Engineer: A lone histidine sits among the charged and greasy residues of this helical site. The target is a WXG100 family type VII secretion target from Agromyces: MQDAPPPAVPLALAGRTVTPELVDAARRHLVMLRALHEEVRLTVPTLCPPGTGAWRSAAADRYVERLDHLRDRLIGALGCLADASAALDERIRRMQAQLDAQHAAGGTGR

The starting nanobody, numbered sequentially, is our first template: EVQLQASGGGLVQAGGSLRLSCAASGRTFSLLQAAWFRQAPGKEREFVTAITGSGGSTSYTDSVKGRFTISRDNAKNTVYLEMNSLKPEDTAVYYCATGLWPAPGIEVKPSDVDYWGQGTQVTVSS

Here is the predicted structure of the unmutated complex.
Amino acid sequence: MQDAPPPAVPLALAGRTVTPELVDAARRHLVMLRALHEEVRLTVPTLCPPGTGAWRSAAADRYVERLDHLRDRLIGALGCLADASAALDERIRRMQAQLDAQHAAGGTGR
Amino acid sequence: EVQLQASGGGLVQAGGSLRLSCAASGRTFSLLQAAWFRQAPGKEREFVTAITGSGGSTSYTDSVKGRFTISRDNAKNTVYLEMNSLKPEDTAVYYCATGLWPAPGIEVKPSDVDYWGQGTQVTVSS
Repeated sequence: MQDAPPPAVPLALAGRTVTPELVDAARRHLVMLRALHEEVRLTVPTLCPPGTGAWRSAAADRYVERLDHLRDRLIGALGCLADASAALDERIRRMQAQLDAQHAAGGTGR
Repeated sequence: EVQLQASGGGLVQAGGSLRLSCAASGRTFSLLQAAWFRQAPGKEREFVTAITGSGGSTSYTDSVKGRFTISRDNAKNTVYLEMNSLKPEDTAVYYCATGLWPAPGIEVKPSDVDYWGQGTQVTVSS
């Protein structure tokens, strides 16, 4: 499914004209971003366990510090994915509205 | 760990306005998405609005679009809900929430929430 060929029209070239193929490609990309987000979100507890249990030492303390830093970086990555997904979703809505307007102006059936 | 405290509720006449605040503690608040939920008596807690960690994107349930505005000030670790043109059906306990949900264009479900605040009562009289 992710092996589908890219659209024939480059995204940069489509700044004035929107095609159904371009919208479909953008929607597939949004699905992929959401899937990645959920995969990372669900793995955070397994990658960053809550502590060391009965292990108590200076080494255990440093390990916990490293886990906290990793967790914060993963939370930051999830924030970036949410922002990217939200921006793409908004762009897709604009593209779809433009496509609908093009079809209404041309008198074609949708 | 994040702790949330909602405030600003009260009694207001229909057509009036209120501003709710949700103060947060914790070092990662600015990285978390935030949302407001509400629960009317005898009903399930429902989604009202959400905002991304950066504040760059928002979403609203249909019944509040154009009347409610969510915003955040990450320097103050606070999320706001500006409620205008209030109606009696807006009467509810309002809860703030944060989490890591993948929510662009999708309303947040209560099960997606990682941290809940205490509620604040909003009552709109007719």

Analyst: Every structure and binding outcome here is computed, not measured. Each variant is compared with the template, the best design so far.

Engineer: In the binder's CDR3, Pro102 touches target His37 and Ile106 touches target Arg34; CDR2's Gly56 has no steady partner. How would you categorise G56R+P102D+I106F?

Analyst: Strongly affinity-reducing, by prediction. No reliable pose emerges, and the edits can't be judged separately.

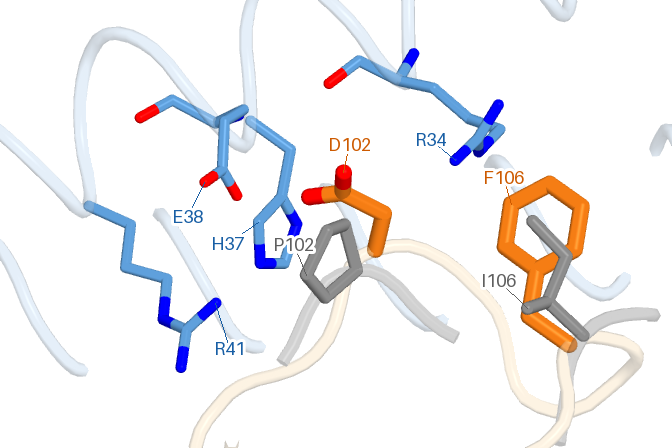
P102D and I106F overlaid on the earlier pose near Arg34, His37, Glu38 and Arg41, with old side chains gray, new ones orange and target residues blue. These views use one predicted model apiece and draw its polar contacts as dashes; some don't hold up in repeat predictions, and the text doesn't count them.

Engineer: CDR1's Arg27 forms a salt bridge with target Asp72, CDR2's Thr52 grazes target Ala82, Asp83 and Ala86, and CDR3's Gly105 makes no lasting contact. Does binding go down with R27Q+T52S+G105P?

Analyst: Yes, predicted binding falls sharply, and placement becomes uncertain. Any of the three could be responsible.

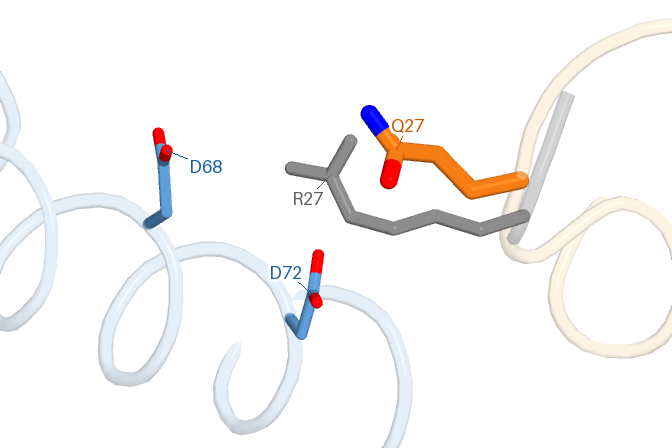
R27Q overlaid on the earlier pose near target Asp68 and Asp72.

Engineer: CDR2's Ser57 just brushes target Ala86. Would S57T compromise the hold?

Analyst: Likely so: the predicted hold weakens, with no dependable pose. Such a faint contact doesn't explain the loss.

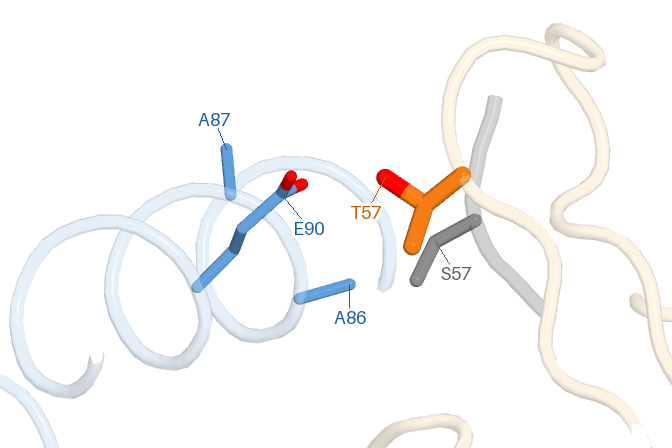
S57T near target Ala86, Ala87 and Glu90.

Engineer: What category is R27Q alone, at the bridge to target Asp72?

Analyst: Predicted to be strongly affinity-reducing, with the pose unresolved. Glutamine can hydrogen-bond but is uncharged, so charge pairing probably matters here. This edit could alone account for the earlier triple's loss.

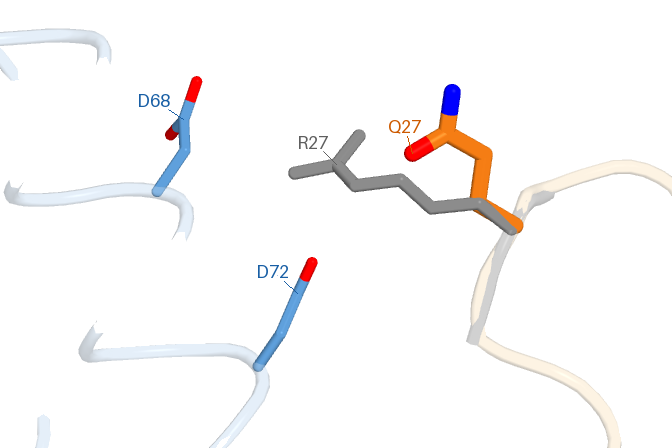
R27Q alone, overlaid on the earlier pose beside target Asp68 and Asp72.

Engineer: CDR3's Leu100 lies against target Arg41, Ile75 and Leu78, with a backbone hydrogen bond to His37. Thr52 and Gly105 make little or no contact. Does binding drop with T52V+L100F+G105D?

Analyst: Yes, steeply in the prediction, and no clear pose remains. Phenylalanine might crowd the leucine's niche, but it isn't tested alone.

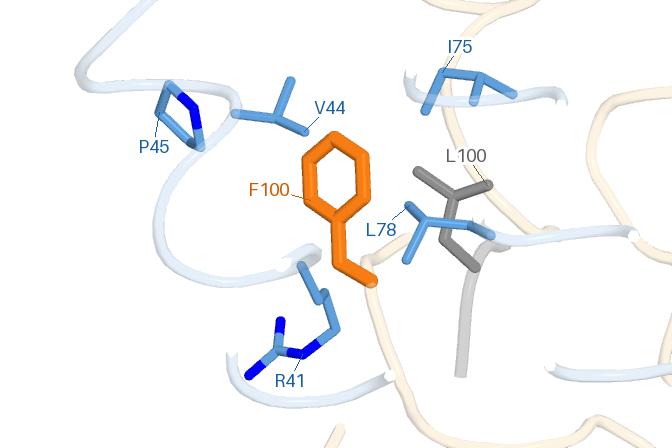
L100F among target Arg41, Val44, Ile75 and Leu78.

Engineer: CDR3's Asp112 has a salt bridge to target Arg41. Would D112E loosen the grip?

Analyst: Probably; the computed grip is weaker and the pose uncertain. The charge is unchanged, so the longer reach may suit that pairing less well.

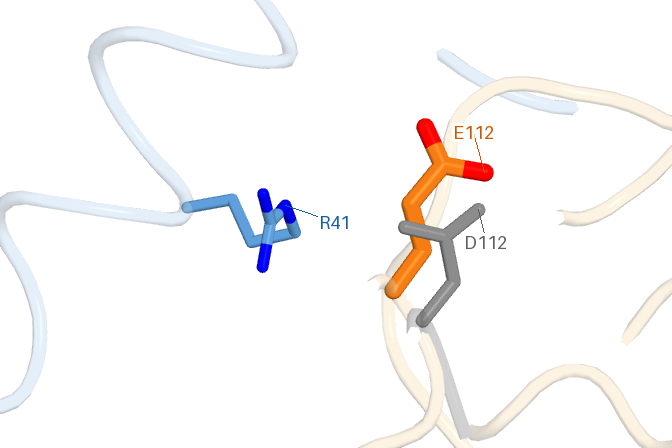
D112E beside target Arg41.

Engineer: CDR1's Leu31 rests on target Ile75 and Gly76, CDR3's Trp101 has a backbone hydrogen bond to target His37, and Asp112 pairs with Arg41. How does L31K+W101V+D112R classify?

Analyst: As strongly affinity-reducing in the prediction, without a trustworthy pose. Arg112 could repel target Arg41, though the edits are confounded.

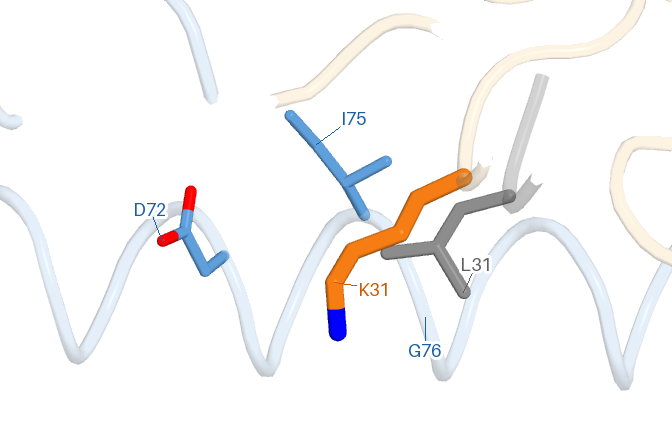
L31K near target Asp72, Ile75 and Gly76.

Engineer: CDR3's Pro104 skims target Ser85, Ala86 and Asp89. Does P104Q lower binding?

Analyst: Yes, predicted binding drops heavily and no pose is convincing. With such light contact, the proline's value may lie in shaping the loop.

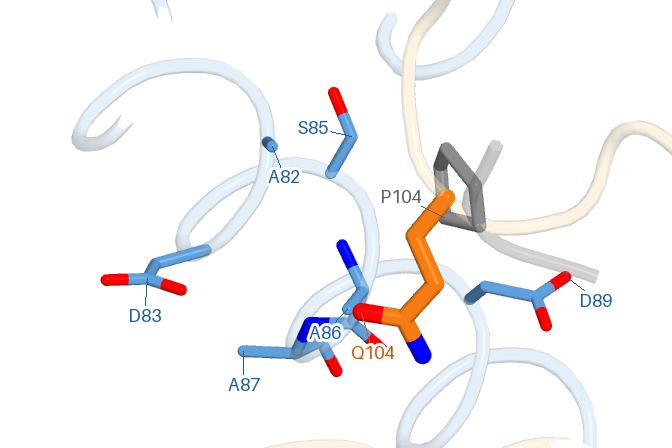
P104Q overlaid on the earlier pose near target Ala82, Ser85, Ala86 and Asp89.

Engineer: Its neighbour Ala103 has no steady target contact. Would A103P compromise the hold?

Analyst: Unlikely; the predicted hold tightens, and this becomes the template. Pro103 meets target Arg34, His37 and Glu38. Pro104 gains a backbone hydrogen bond to Arg34, Leu32 reaches Ile75, and Leu100 reaches Val44. In exchange, Leu100 loses Leu78 and its bond to His37, and Pro102 leaves His37. Three consecutive prolines probably stiffen the loop in a shape that fits the helix.

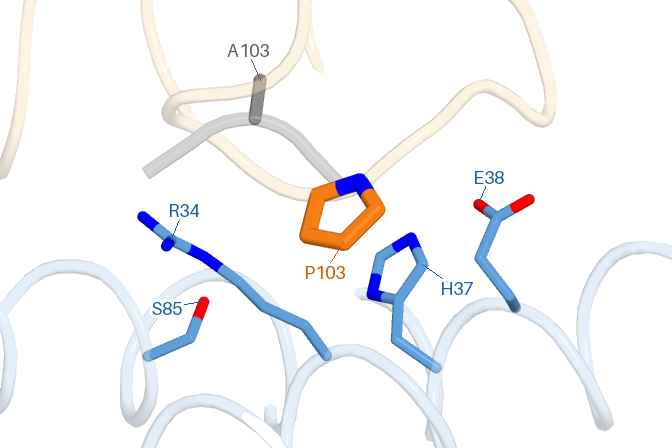
A103P beside target Arg34, His37, Glu38 and Ser85.

Engineer: Leu100 now touches target Val44 and Ile75. Pro104 bonds to Arg34 and contacts Ala82 and Ala86, while CDR3's Pro110 has no regular partner. Your category for L100F+P104V+P110A?

Analyst: Strongly affinity-reducing, as modelled. Phe100 instead meets target Arg41 and Leu78, with a backbone bond to His37. Val104 touches Arg34 without the hydrogen bond, and Ala110 stays unengaged. Pro103 gains a backbone bond to Arg34 but loses its close fit against Arg34 and His37. The loop seems to seat differently, with no single edit clearly responsible.

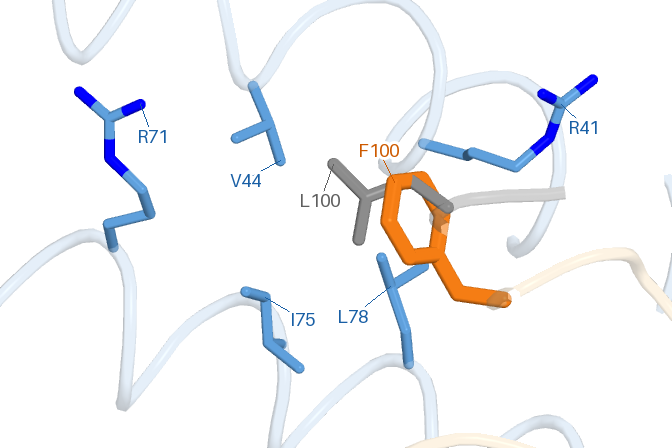
L100F near target Arg41, Val44, Arg71, Ile75 and Leu78.

Engineer: Gly105 now grazes target Arg34. Does binding decline with G105L?

Analyst: Yes, predicted binding falls a long way, leaving no credible pose. The loop may need glycine's small size or backbone freedom after the prolines.

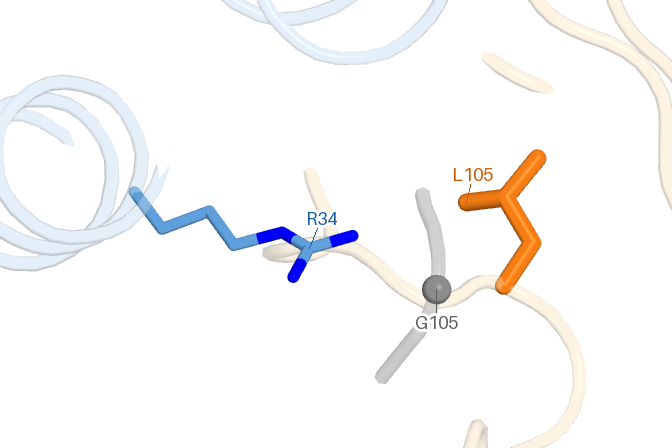
G105L overlaid on the earlier pose near target Arg34.

Engineer: CDR3's Lys109 makes no lasting target contact. Would K109S weaken the hold?

Analyst: Likely, yes; the modelled hold is weaker. Ser109 doesn't engage the target either, so the contacts offer no explanation.

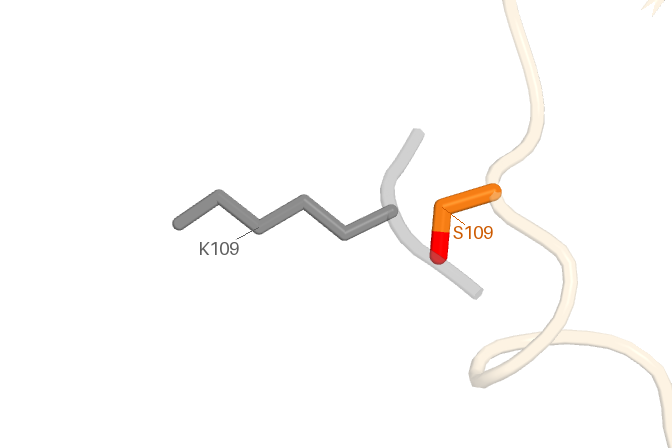
K109S, with no target residue close enough to draw.

Engineer: Leu31 rests on target Ile75 and Gly76. In CDR2, Gly53 has no steady partner and Ser54 hydrogen-bonds to target Asp83. Where does L31K+G53P+S54N fall?

Analyst: Strongly affinity-enhancing, by prediction, and it becomes the template. Lys31 keeps leucine's contacts, plausibly through its hydrocarbon stem. Pro53 covers target Gly79, Ala82 and Asp83, while Asn54 leans on Asp83 with a backbone hydrogen bond. Binder Gln33 also reaches Ala82, and Leu100 regains Leu78. Proline may fill the space left by the target's small side chains, but no edit earns individual credit.

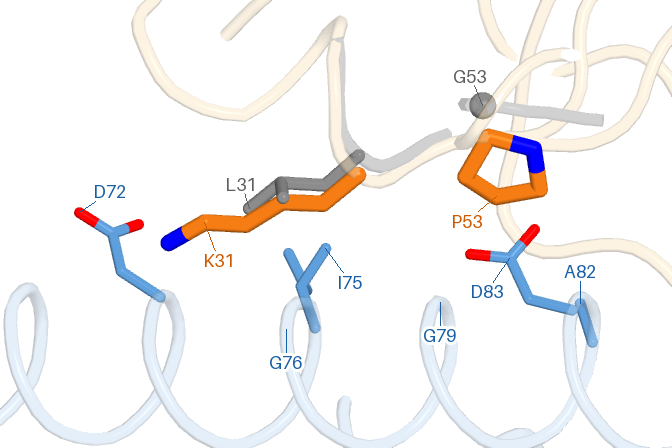
L31K and G53P along target Asp72, Ile75, Gly76, Gly79, Ala82 and Asp83.

Engineer: Gly56 now brushes target Glu90. Does binding go down with G56K?

Analyst: No, predicted binding stays about level, and the template stands. Lys56 finds no steady partner, so the opposite charges apparently don't pair.

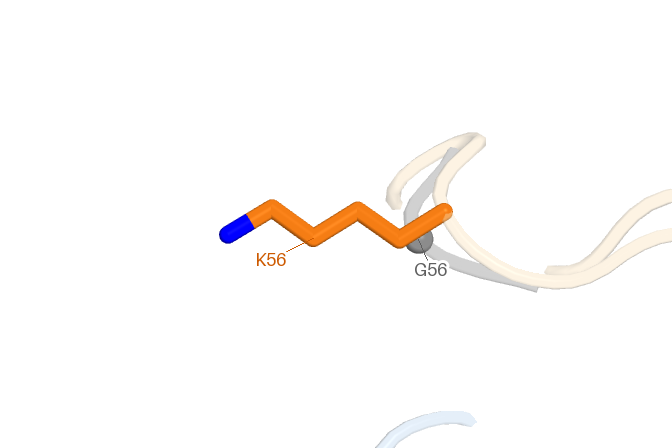
G56K, with no target residue within drawing range.

Engineer: Leu100 sits against target Val44, Ile75 and Leu78. Would L100E compromise the hold?

Analyst: Yes, the hold is expected to weaken. Glu100 keeps Ile75 and Leu78 but loses Val44. A carboxylate probably suits this greasy patch poorly, even with target Arg41 nearby.

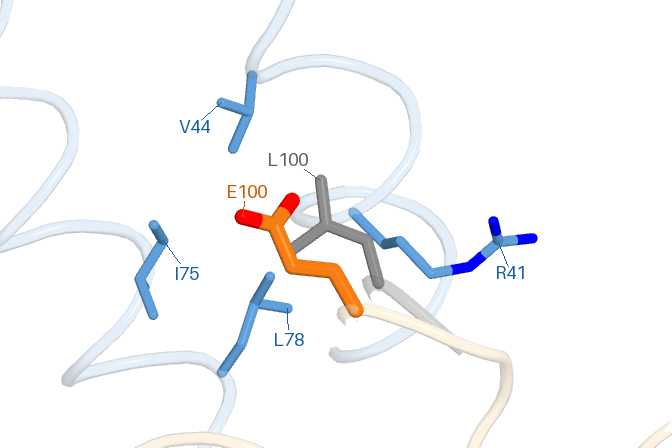
L100E among target Arg41, Val44, Ile75 and Leu78.

Engineer: Thr52 skims target Ala82, Asp83 and Ala86, Asn54 bonds to Asp83, and Pro104 bonds to Arg34 while touching Ala82 and Ala86. How would you class T52Y+N54D+P104K?

Analyst: Predicted to be strongly affinity-reducing. The pose shifts: Tyr52 meets Ala82, Asp54 hardly reaches Asp83, and Lys104 keeps the Arg34 bond but loses both alanines. Leu100 gains a backbone bond to target Arg41, but Arg27 loses its bridge to Asp72. Repulsion between Asp54 and Asp83 may contribute, though it isn't isolated.

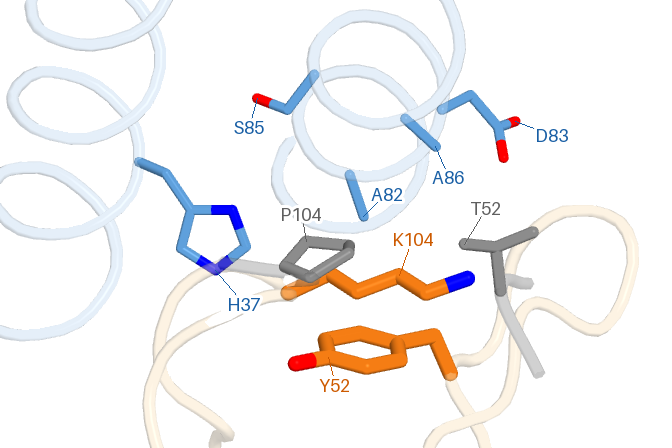
P104K and T52Y near target His37, Ala82, Asp83, Ser85 and Ala86.

Engineer: Pro53 covers target Gly79, Ala82 and Asp83; Pro103 meets Arg34, His37 and Glu38; Pro104 holds Arg34, Ala82 and Ala86. Does binding fall with P53A+P103A+P104T?

Analyst: Yes, greatly in the prediction, and placement is unreliable. Removing these rings probably costs both contact and rigidity, though their shares are unknown.

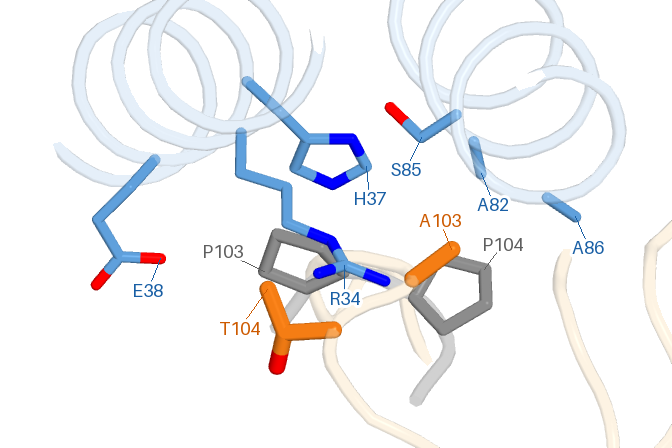
P103A and P104T near target Arg34, His37, Glu38, Ala82, Ser85 and Ala86.

Engineer: Which design comes out best overall?

Analyst: The one carrying L31K+G53P+S54N+A103P, predicted to bind far better than the start, with a confidently modelled interface: EVQLQASGGGLVQAGGSLRLSCAASGRTFSKLQAAWFRQAPGKEREFVTAITPNGGSTSYTDSVKGRFTISRDNAKNTVYLEMNSLKPEDTAVYYCATGLWPPPGIEVKPSDVDYWGQGTQVTVSS

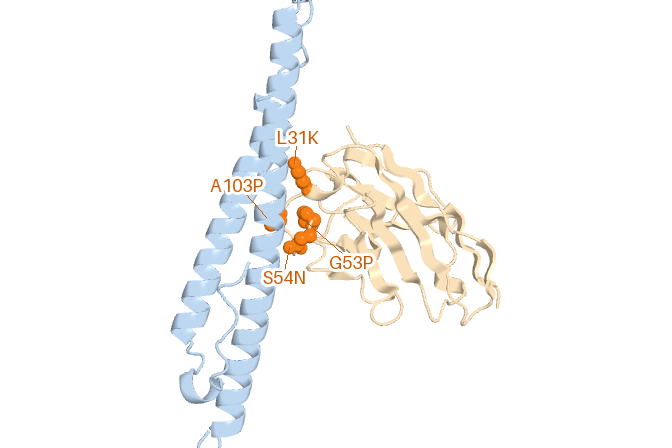
The final complex, with the target pale blue, the binder pale orange and the changed side chains as orange spheres.

Engineer: So what does this target want from a binder?

Analyst: The predictions favor a positive Arg27 facing target Asp72, with binder Thr28, Lys31 and Leu32 gathered around Ile75. They favor an aliphatic Leu100 against Val44, Ile75 and Leu78, and Trp101's backbone bonded to His37. Prolines at binder positions 102 to 104 carry the contacts with Arg41, Arg34, His37 and Glu38, and Gly105 follows them. In CDR2, compact Pro53 and neutral Asn54 cover the surface around Asp83, a pairing supported only together with Lys31.

They disfavor neutralising Arg27, putting an acid at 100, replacing Pro104 or enlarging Gly105. Even the modest S57T, D112E and K109S edits reduce predicted binding, so neither a similar side chain nor a lack of contact makes an edit safe.